Student: The target is a bacteriocin immunity protein from Lacticaseibacillus: MKRKESVLSQLPALIADPTTTGPELEILKHAEERRQKGNNEEGIAYEIRTGLQPLAIGQKLSPKVVDFLTQVASQYLGMGNRGNIIF

The starting nanobody is: EVQLVESGGGLVQPGGSLTLSCAASGSISSIDAMAWYRQAPGKKRELVAGIFNDGMKVYMDSVKGRFTISRDNAKNSVYLQMNSLRAEDTAVYYCTARILLRGTDGYEPYWGQGTLVTVSS

Predicted structure:
């Protein structure tokens, strides 16, 4: 039985979306590079939050990336209740 | 004006192979990324694979190990080698690219018209 897919599995589609450009793209591409290398997902999630949060505050994120950031925050904050995630 | 033209679609048996090609033409300054999307009847368009100008590649999980994306920058072309095809791979496949045109100040998205792949059981 397969495990539930990580929110990070959306990264390929976000960075390949032809409308994703600018600083958000560079942050997301780096996160996907780390994911392809098998790096720790919780560490990748913190990188995403840290990089994208200033852009979200400045209202510089596209709507789909805002939705993605919300999901990342929800899954990795909520996972503290289900067990610790290595950061 | 920019055109993305797909080719290589067709009818194939399960377990078979196809190679899709897409060429971009027009007054192109550079192409940041090229990708393949697909849309099956009644479903939303979904990413299949993408390749960036730095050589990074991405794939949807269900095609990893079966599909290979590549590009020829000299020809502004992207290819999708599809092996071990399954009925669920049946869809219209669309080429897309982020293109900077000569005389413009930003990358814009472009889409091809699509090529049909049918995998008959």
């Amino acid at each position: 039985m397969k495990r539930k897919e990580s929110v990070l599995s959306q990264l390929p589609a976000l960075i390949a979306d032809p409308t994703t450009t600018g600083p958000e793209l560079e942050i997301l591409k780096h996160a996907e590079e780390r994911r392809q290398k098998g790096n720790n997902e919780e560490g990748i999630a913190y990188e995403i939050r840290t990089g994208l949060q200033p852009l979200a505050i400045g209202q510089k994120l596209s709507p789909k990336v805002v939705d993605f950031l919300t999901q990342v925050a929800s899954q990795y904050l909520g996972m503290g209740n289900r067990g610790n995630i290595i950061f | 004006e920019v055109q993305l033209v797909e080719s290589g679609g067709g009818l194939v048996q399960p377990g078979g192979s196809l190679t899709l090609s897409c060429a971009a033409s027009g007054s192109i300054s550079s192409i940041d990324a090229m990708a393949w999307y697909r849309q099956a009847p009644g479903k939303k368009r979904e990413l299949v694979a993408g390749i960036f100008n730095d050589g990074m590649k991405v794939y949807m999980d269900s095609v990893k190990g079966r599909f290979t994306i590549s590009r020829d920058n000299a020809k502004n072309s992207v290819y999708l080698q599809m092996n071990s095809l399954r009925a669920e791979d049946t869809a219209v496949y669309y080429c897309t690219a982020r293109i900077l045109l000569r005389g413009t100040d930003g990358y814009e998205p472009y889409w091809g018209q699509g090529t049909l792949v049918t995998v008959s059981s």

Tutor: Every structure and outcome here is a computed prediction, with no experimental check.

Student: Numbering sequentially along each chain, would the binder swap V58Y hurt how it sticks to the target?

Tutor: Yes, it's predicted to hurt badly. Val58, in CDR2, rests against the target's Pro12 and Ile15. With tyrosine, no reliable pose emerges, suggesting the ring is too bulky there.

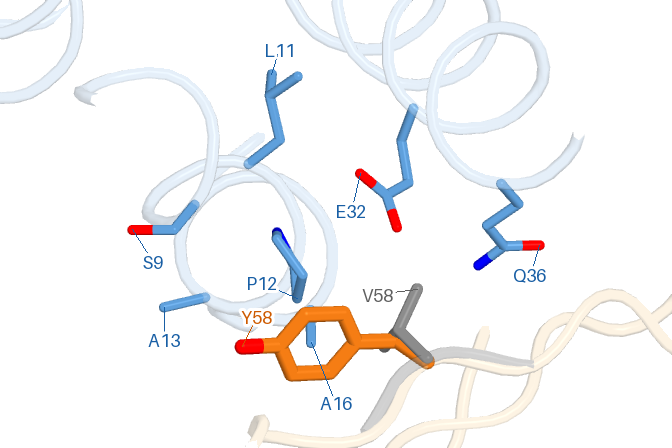
V58Y overlaid on the earlier pose, with the old side chain gray, the new one orange and target residues, including Pro12 and Ala16, blue. Only one of the repeated predictions is pictured each time, with dashes for its possible hydrogen bonds; a bond that most other predictions lack is treated as absent in the text.

Student: Would the V58I mutant bind less well than the starting design?

Tutor: Yes, less well, by prediction. Isoleucine keeps valine's partners and reaches target Ala16, but binder Tyr37 loses its hydrogen bond to the target's Asp17 backbone. Even one extra carbon may disturb the fit.

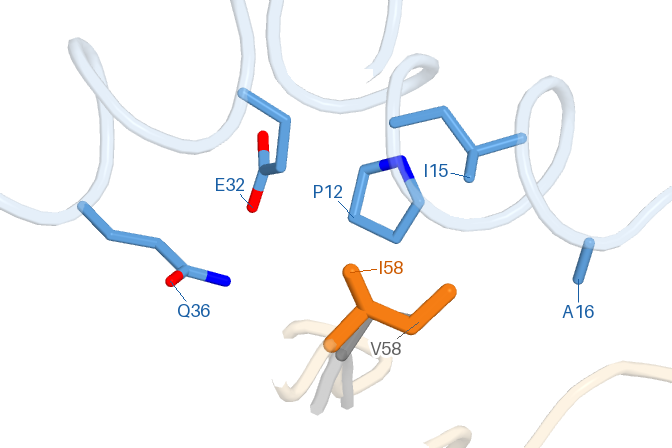
V58I beside target Pro12, Ile15 and Ala16.

Student: Tighter or looser binding after Y59E?

Tutor: Much looser, as modelled, with no dependable pose. Tyr59, in CDR2, has no stable target contact, so the contacts don't explain this.

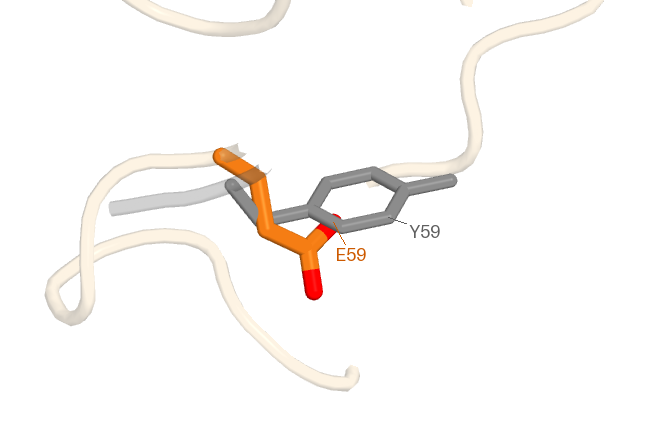
Y59E, with no target residue near enough to draw.

Student: Say whether D54L raises binding.

Tutor: It doesn't; predicted binding falls sharply. Asp54, in CDR2, forms a salt bridge with target Lys29, despite the like charge of target Glu33 nearby. Leucine cannot make that bridge, which may be why no convincing pose remains.

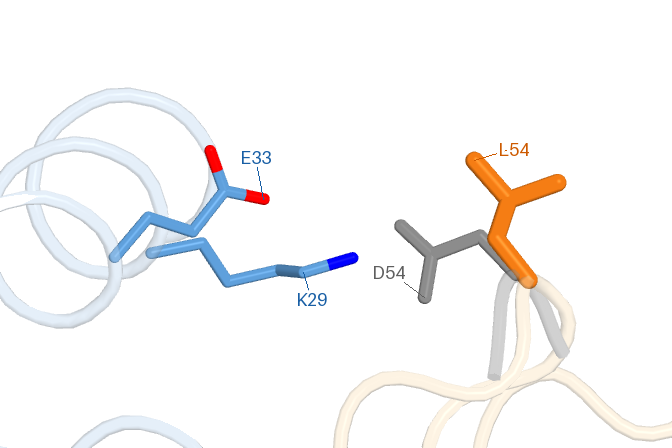
D54L overlaid on the earlier pose, near target Lys29 and Glu33.

Student: Quick sanity check on A33L/L100R/P109A: gain, loss, or wash?

Tutor: A large predicted gain, and this becomes the working design. In CDR1, Leu33 reaches target Ala16 and Pro18, where alanine had no lasting contact. In CDR3, Ala109 keeps target Pro18 but gives up Thr19, and position 100 has no steady partner either way. Leucine's added nonpolar contact plausibly helps, but no single swap can take the credit.

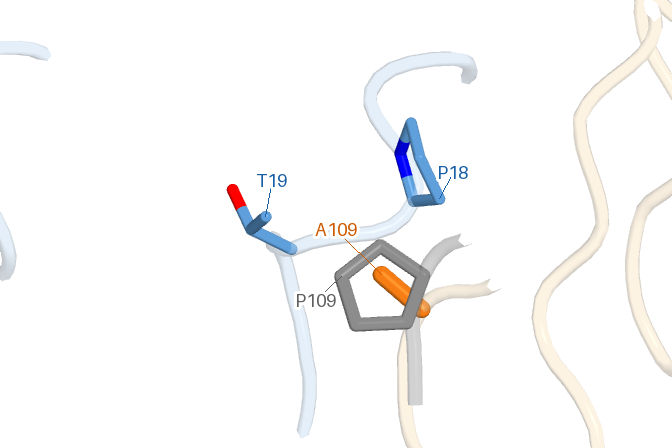
P109A beside target Pro18 and Thr19.

Student: Would Y107F hurt how this binder sticks?

Tutor: No, it's expected to help, and it carries forward. Tyr107, in CDR3, only grazes target Thr21, whereas phenylalanine nestles against Pro18, Thr20, Thr21, Gly22 and Leu25. Binder Asp105 also gains a backbone-to-backbone hydrogen bond with target Gly22. Shedding the hydroxyl probably lets the ring settle without burying a polar group.

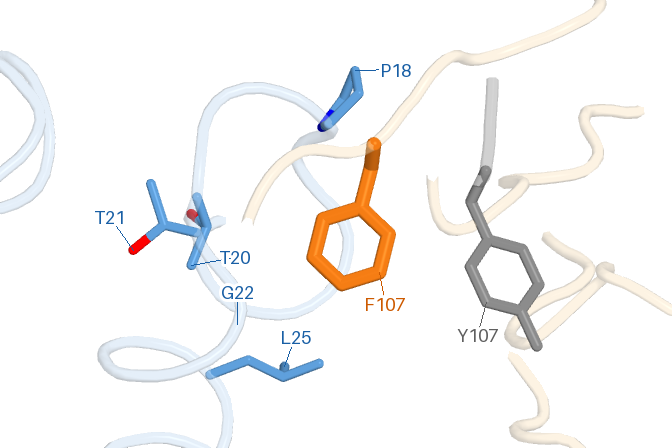
Y107F, with the old binder overlaid on the new pose, among target Pro18, Thr20, Thr21, Gly22 and Leu25.

Student: Would the L33A/D105T mutant bind less well than the working design?

Tutor: Yes, far less well in the prediction. Binder residue 33 no longer reaches target Ala16, and Thr105 lacks aspartate's contacts with target Gly22 and Pro23. The pose shifts, and binder Phe107 leaves target Pro18. Either swap could be responsible.

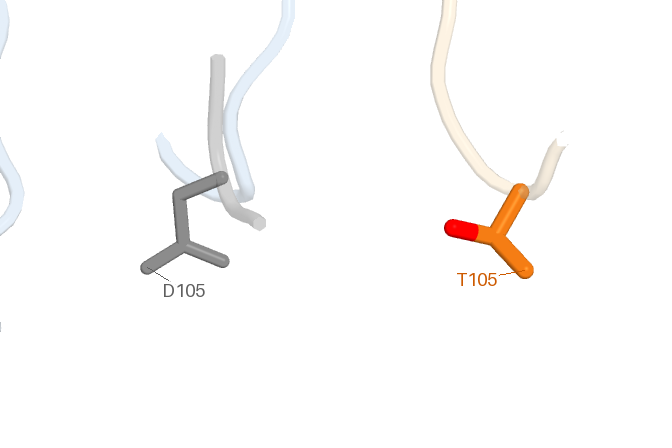
D105T, with the old binder overlaid on the new pose and no target residue near enough to draw.

Student: Tighter or looser after D54V/R100T?

Tutor: Looser, as computed. Valine drops the salt bridge to target Lys29, and threonine loses arginine's faint touch on target Gly22 and Leu25. The bridge seems the likelier cause, given D54L, though the swaps aren't separated here.

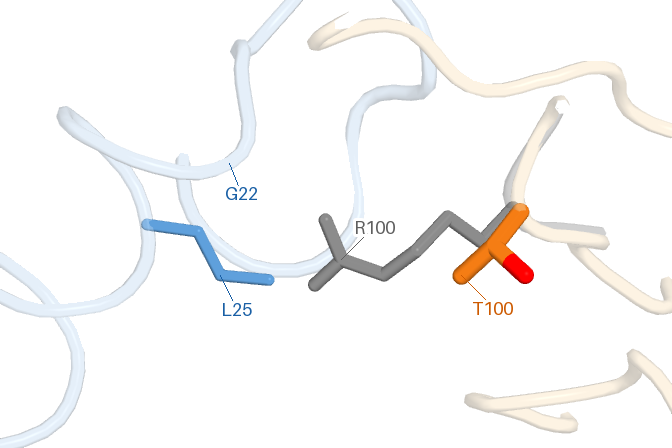
R100T near target Gly22 and Leu25.

Student: Say whether L33Q raises binding.

Tutor: It doesn't; it greatly lowers predicted binding. Glutamine still touches target Ala16 and even hydrogen-bonds to its backbone. However, binder Arg98 loses its bonds to the target's Ile15 and Ala16 backbone, and binder Asp105 loses its bond to target Gly22. The new polar group may compete with Arg98, costing more than it adds.

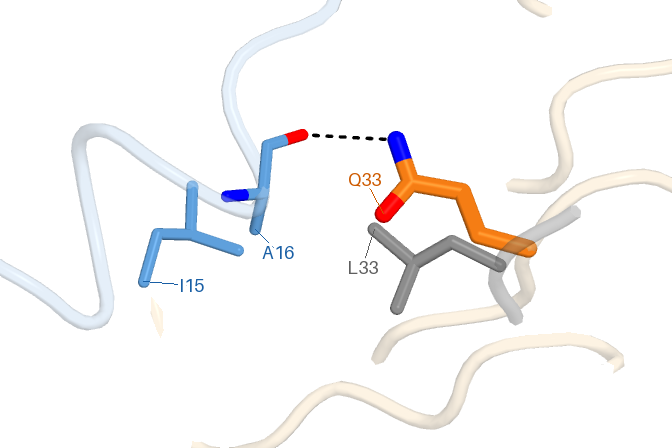
L33Q beside target Ile15 and Ala16.

Student: Quick check on F52L/R102P: gain, loss, or wash?

Tutor: A predicted gain, so both swaps join the working design. In CDR2, Leu52 keeps phenylalanine's contacts with target Ile15 and Lys29 but not Leu25. Position 102, in CDR3, has no stable partner before or after. Proline might stiffen the loop, or leucine fit more easily, but the contacts don't account for the gain.

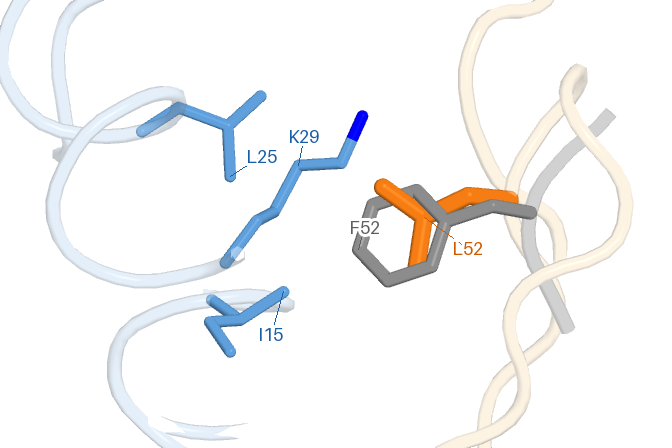
F52L near target Ile15, Leu25 and Lys29.

Student: Would V58M/D105Q/F107S hurt how it sticks?

Tutor: Yes, it's predicted to hurt a lot. Methionine keeps valine's contacts with target Pro12 and Ile15, but glutamine lets go of target Gly22 and Pro23, and serine loses everything the phenylalanine ring touched. That points toward CDR3, although extra bulk at 58 may contribute.

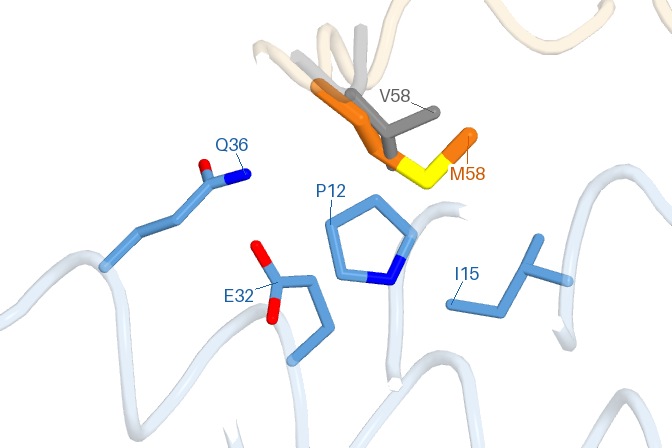
V58M near target Pro12, Ile15, Glu32 and Gln36.

Student: Would the L52D/Y59L/F107M mutant bind less well than the working design?

Tutor: Yes, modelled binding is far weaker. Binder Asp52 and Asp32 gain salt bridges to target Lys29, but Asp54 loses its own, and position 52 no longer covers target Ile15. Leu59 lacks tyrosine's light touch on target Pro12, and Met107 holds none of the ring's contacts. New charge pairs apparently cannot make up for the lost packing.

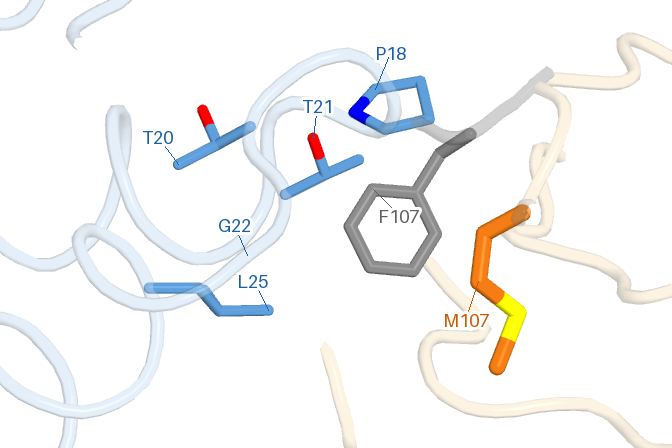
F107M near target Pro18, Thr20, Thr21, Gly22 and Leu25.

Student: Tighter or looser after D54Q/F107Q?

Tutor: Looser, by prediction. Neutral Gln54 gives up the bridge to target Lys29, while Gln107 merely brushes target Thr21 and Leu25, and binder Asp105 disengages. Binder Asp32 picks up Lys29, which may cushion the loss.

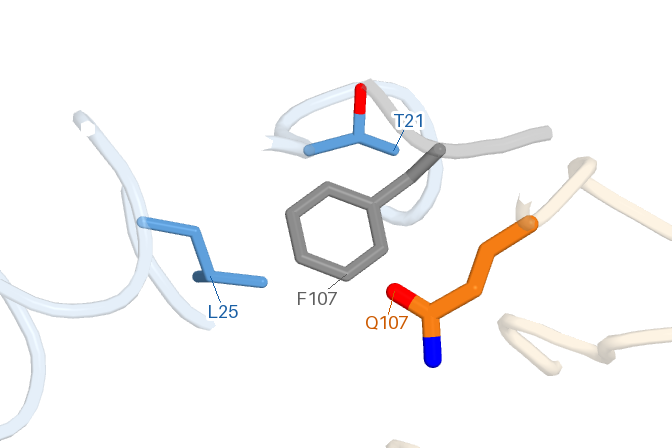
F107Q, with the old binder overlaid on the new pose, near target Thr21 and Leu25.

Student: Say whether R98N/F107I raises binding.

Tutor: It doesn't; computed binding drops steeply, and no trustworthy pose remains. Arg98, in CDR3, normally hydrogen-bonds to the target's Ile15 backbone and lies against Pro18. Asparagine is probably too short for that, and branched isoleucine a poor substitute for a flat ring, but their effects can't be separated.

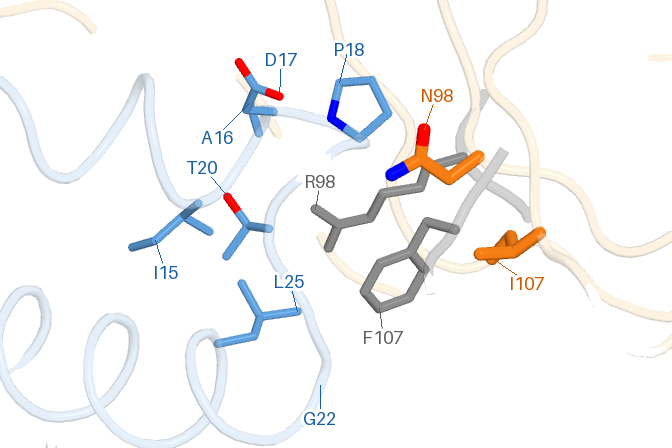
R98N/F107I near target Ile15, Pro18, Thr20 and Leu25.

Student: And Y59E/R98W: gain, loss, or wash?

Tutor: A large predicted loss. The binder adopts a different pose: Trp98 meets target Leu69 and Thr70 instead of Ile15 and Pro18, while Glu59 skims target Pro63 instead of Pro12. Losing arginine may unmoor it, but Y59E is already damaging alone in the starting design.

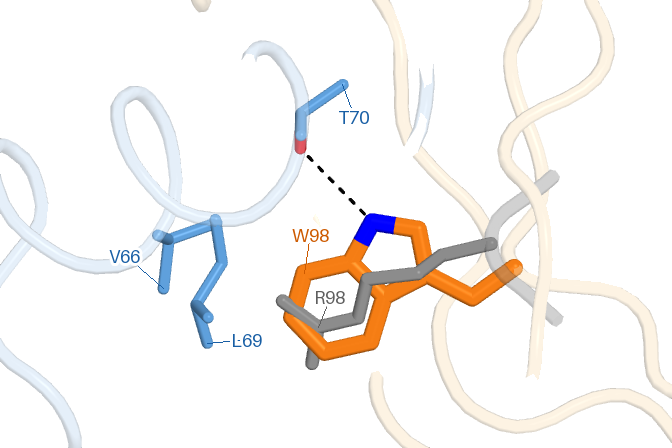
R98W, with the old binder overlaid on the new pose, near target Val66, Leu69 and Thr70.

Student: Would L52I/F107V hurt how it sticks?

Tutor: Yes, it's expected to hurt severely. Isoleucine keeps target Lys29 but loses Ile15, valine retains none of the ring's contacts, and binder Asp105 releases target Gly22 and Pro23. Both replacements are hydrophobic, so shape and reach seem to matter too.

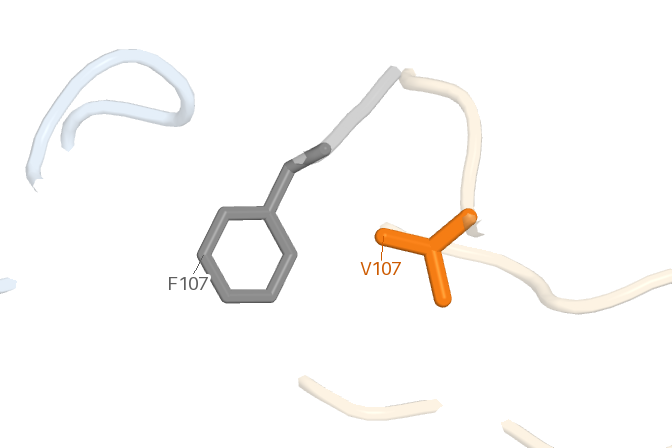
F107V, with the old binder overlaid on the new pose and no target residue near enough to draw.

Student: Which design comes out best overall?

Tutor: The one carrying A33L/F52L/L100R/R102P/Y107F/P109A. It is predicted to bind far better than the start, with a confidently modelled interface: EVQLVESGGGLVQPGGSLTLSCAASGSISSIDLMAWYRQAPGKKRELVAGILNDGMKVYMDSVKGRFTISRDNAKNSVYLQMNSLRAEDTAVYYCTARIRLPGTDGFEAYWGQGTLVTVSS

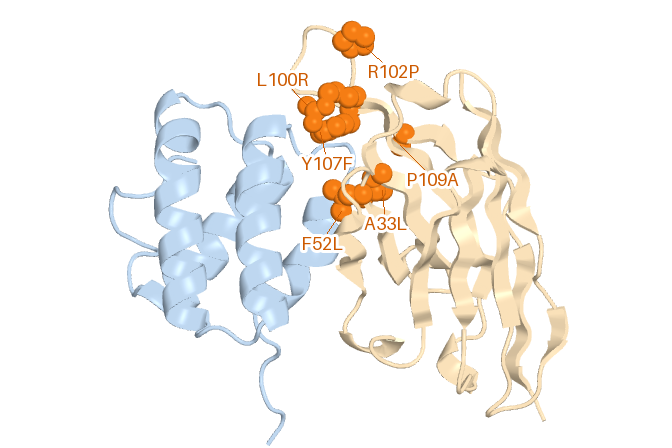
The final complex, with the target pale blue, the binder pale orange and side chains that differ from the start as orange spheres.

Student: So what does this target want from a binder?

Tutor: The predictions favor closely fitted nonpolar side chains along the target's stretch from Pro12 to Leu25. On the binder, that means a small valine at 58 against Pro12 and Ile15, leucine at 33 against Ala16, leucine at 52 against Ile15, and phenylalanine at 107 across Pro18 and its neighbors. Framework Leu47 adds packing, though no swap tests it.

They also favor keeping the binder's polar anchors: a long Arg98 reaching the target backbone, an acidic Asp54 facing target Lys29, and Asp105 with its backbone bonded to target Gly22. The evidence for 52, 98 and 105 comes only from combined swaps.

They argue against extra bulk at 58, glutamine at 33, glutamate at 59, an uncharged residue at 54 and losing the ring at 107. A new hydrogen bond or salt bridge is no guarantee of better predicted binding when existing contacts are lost with it.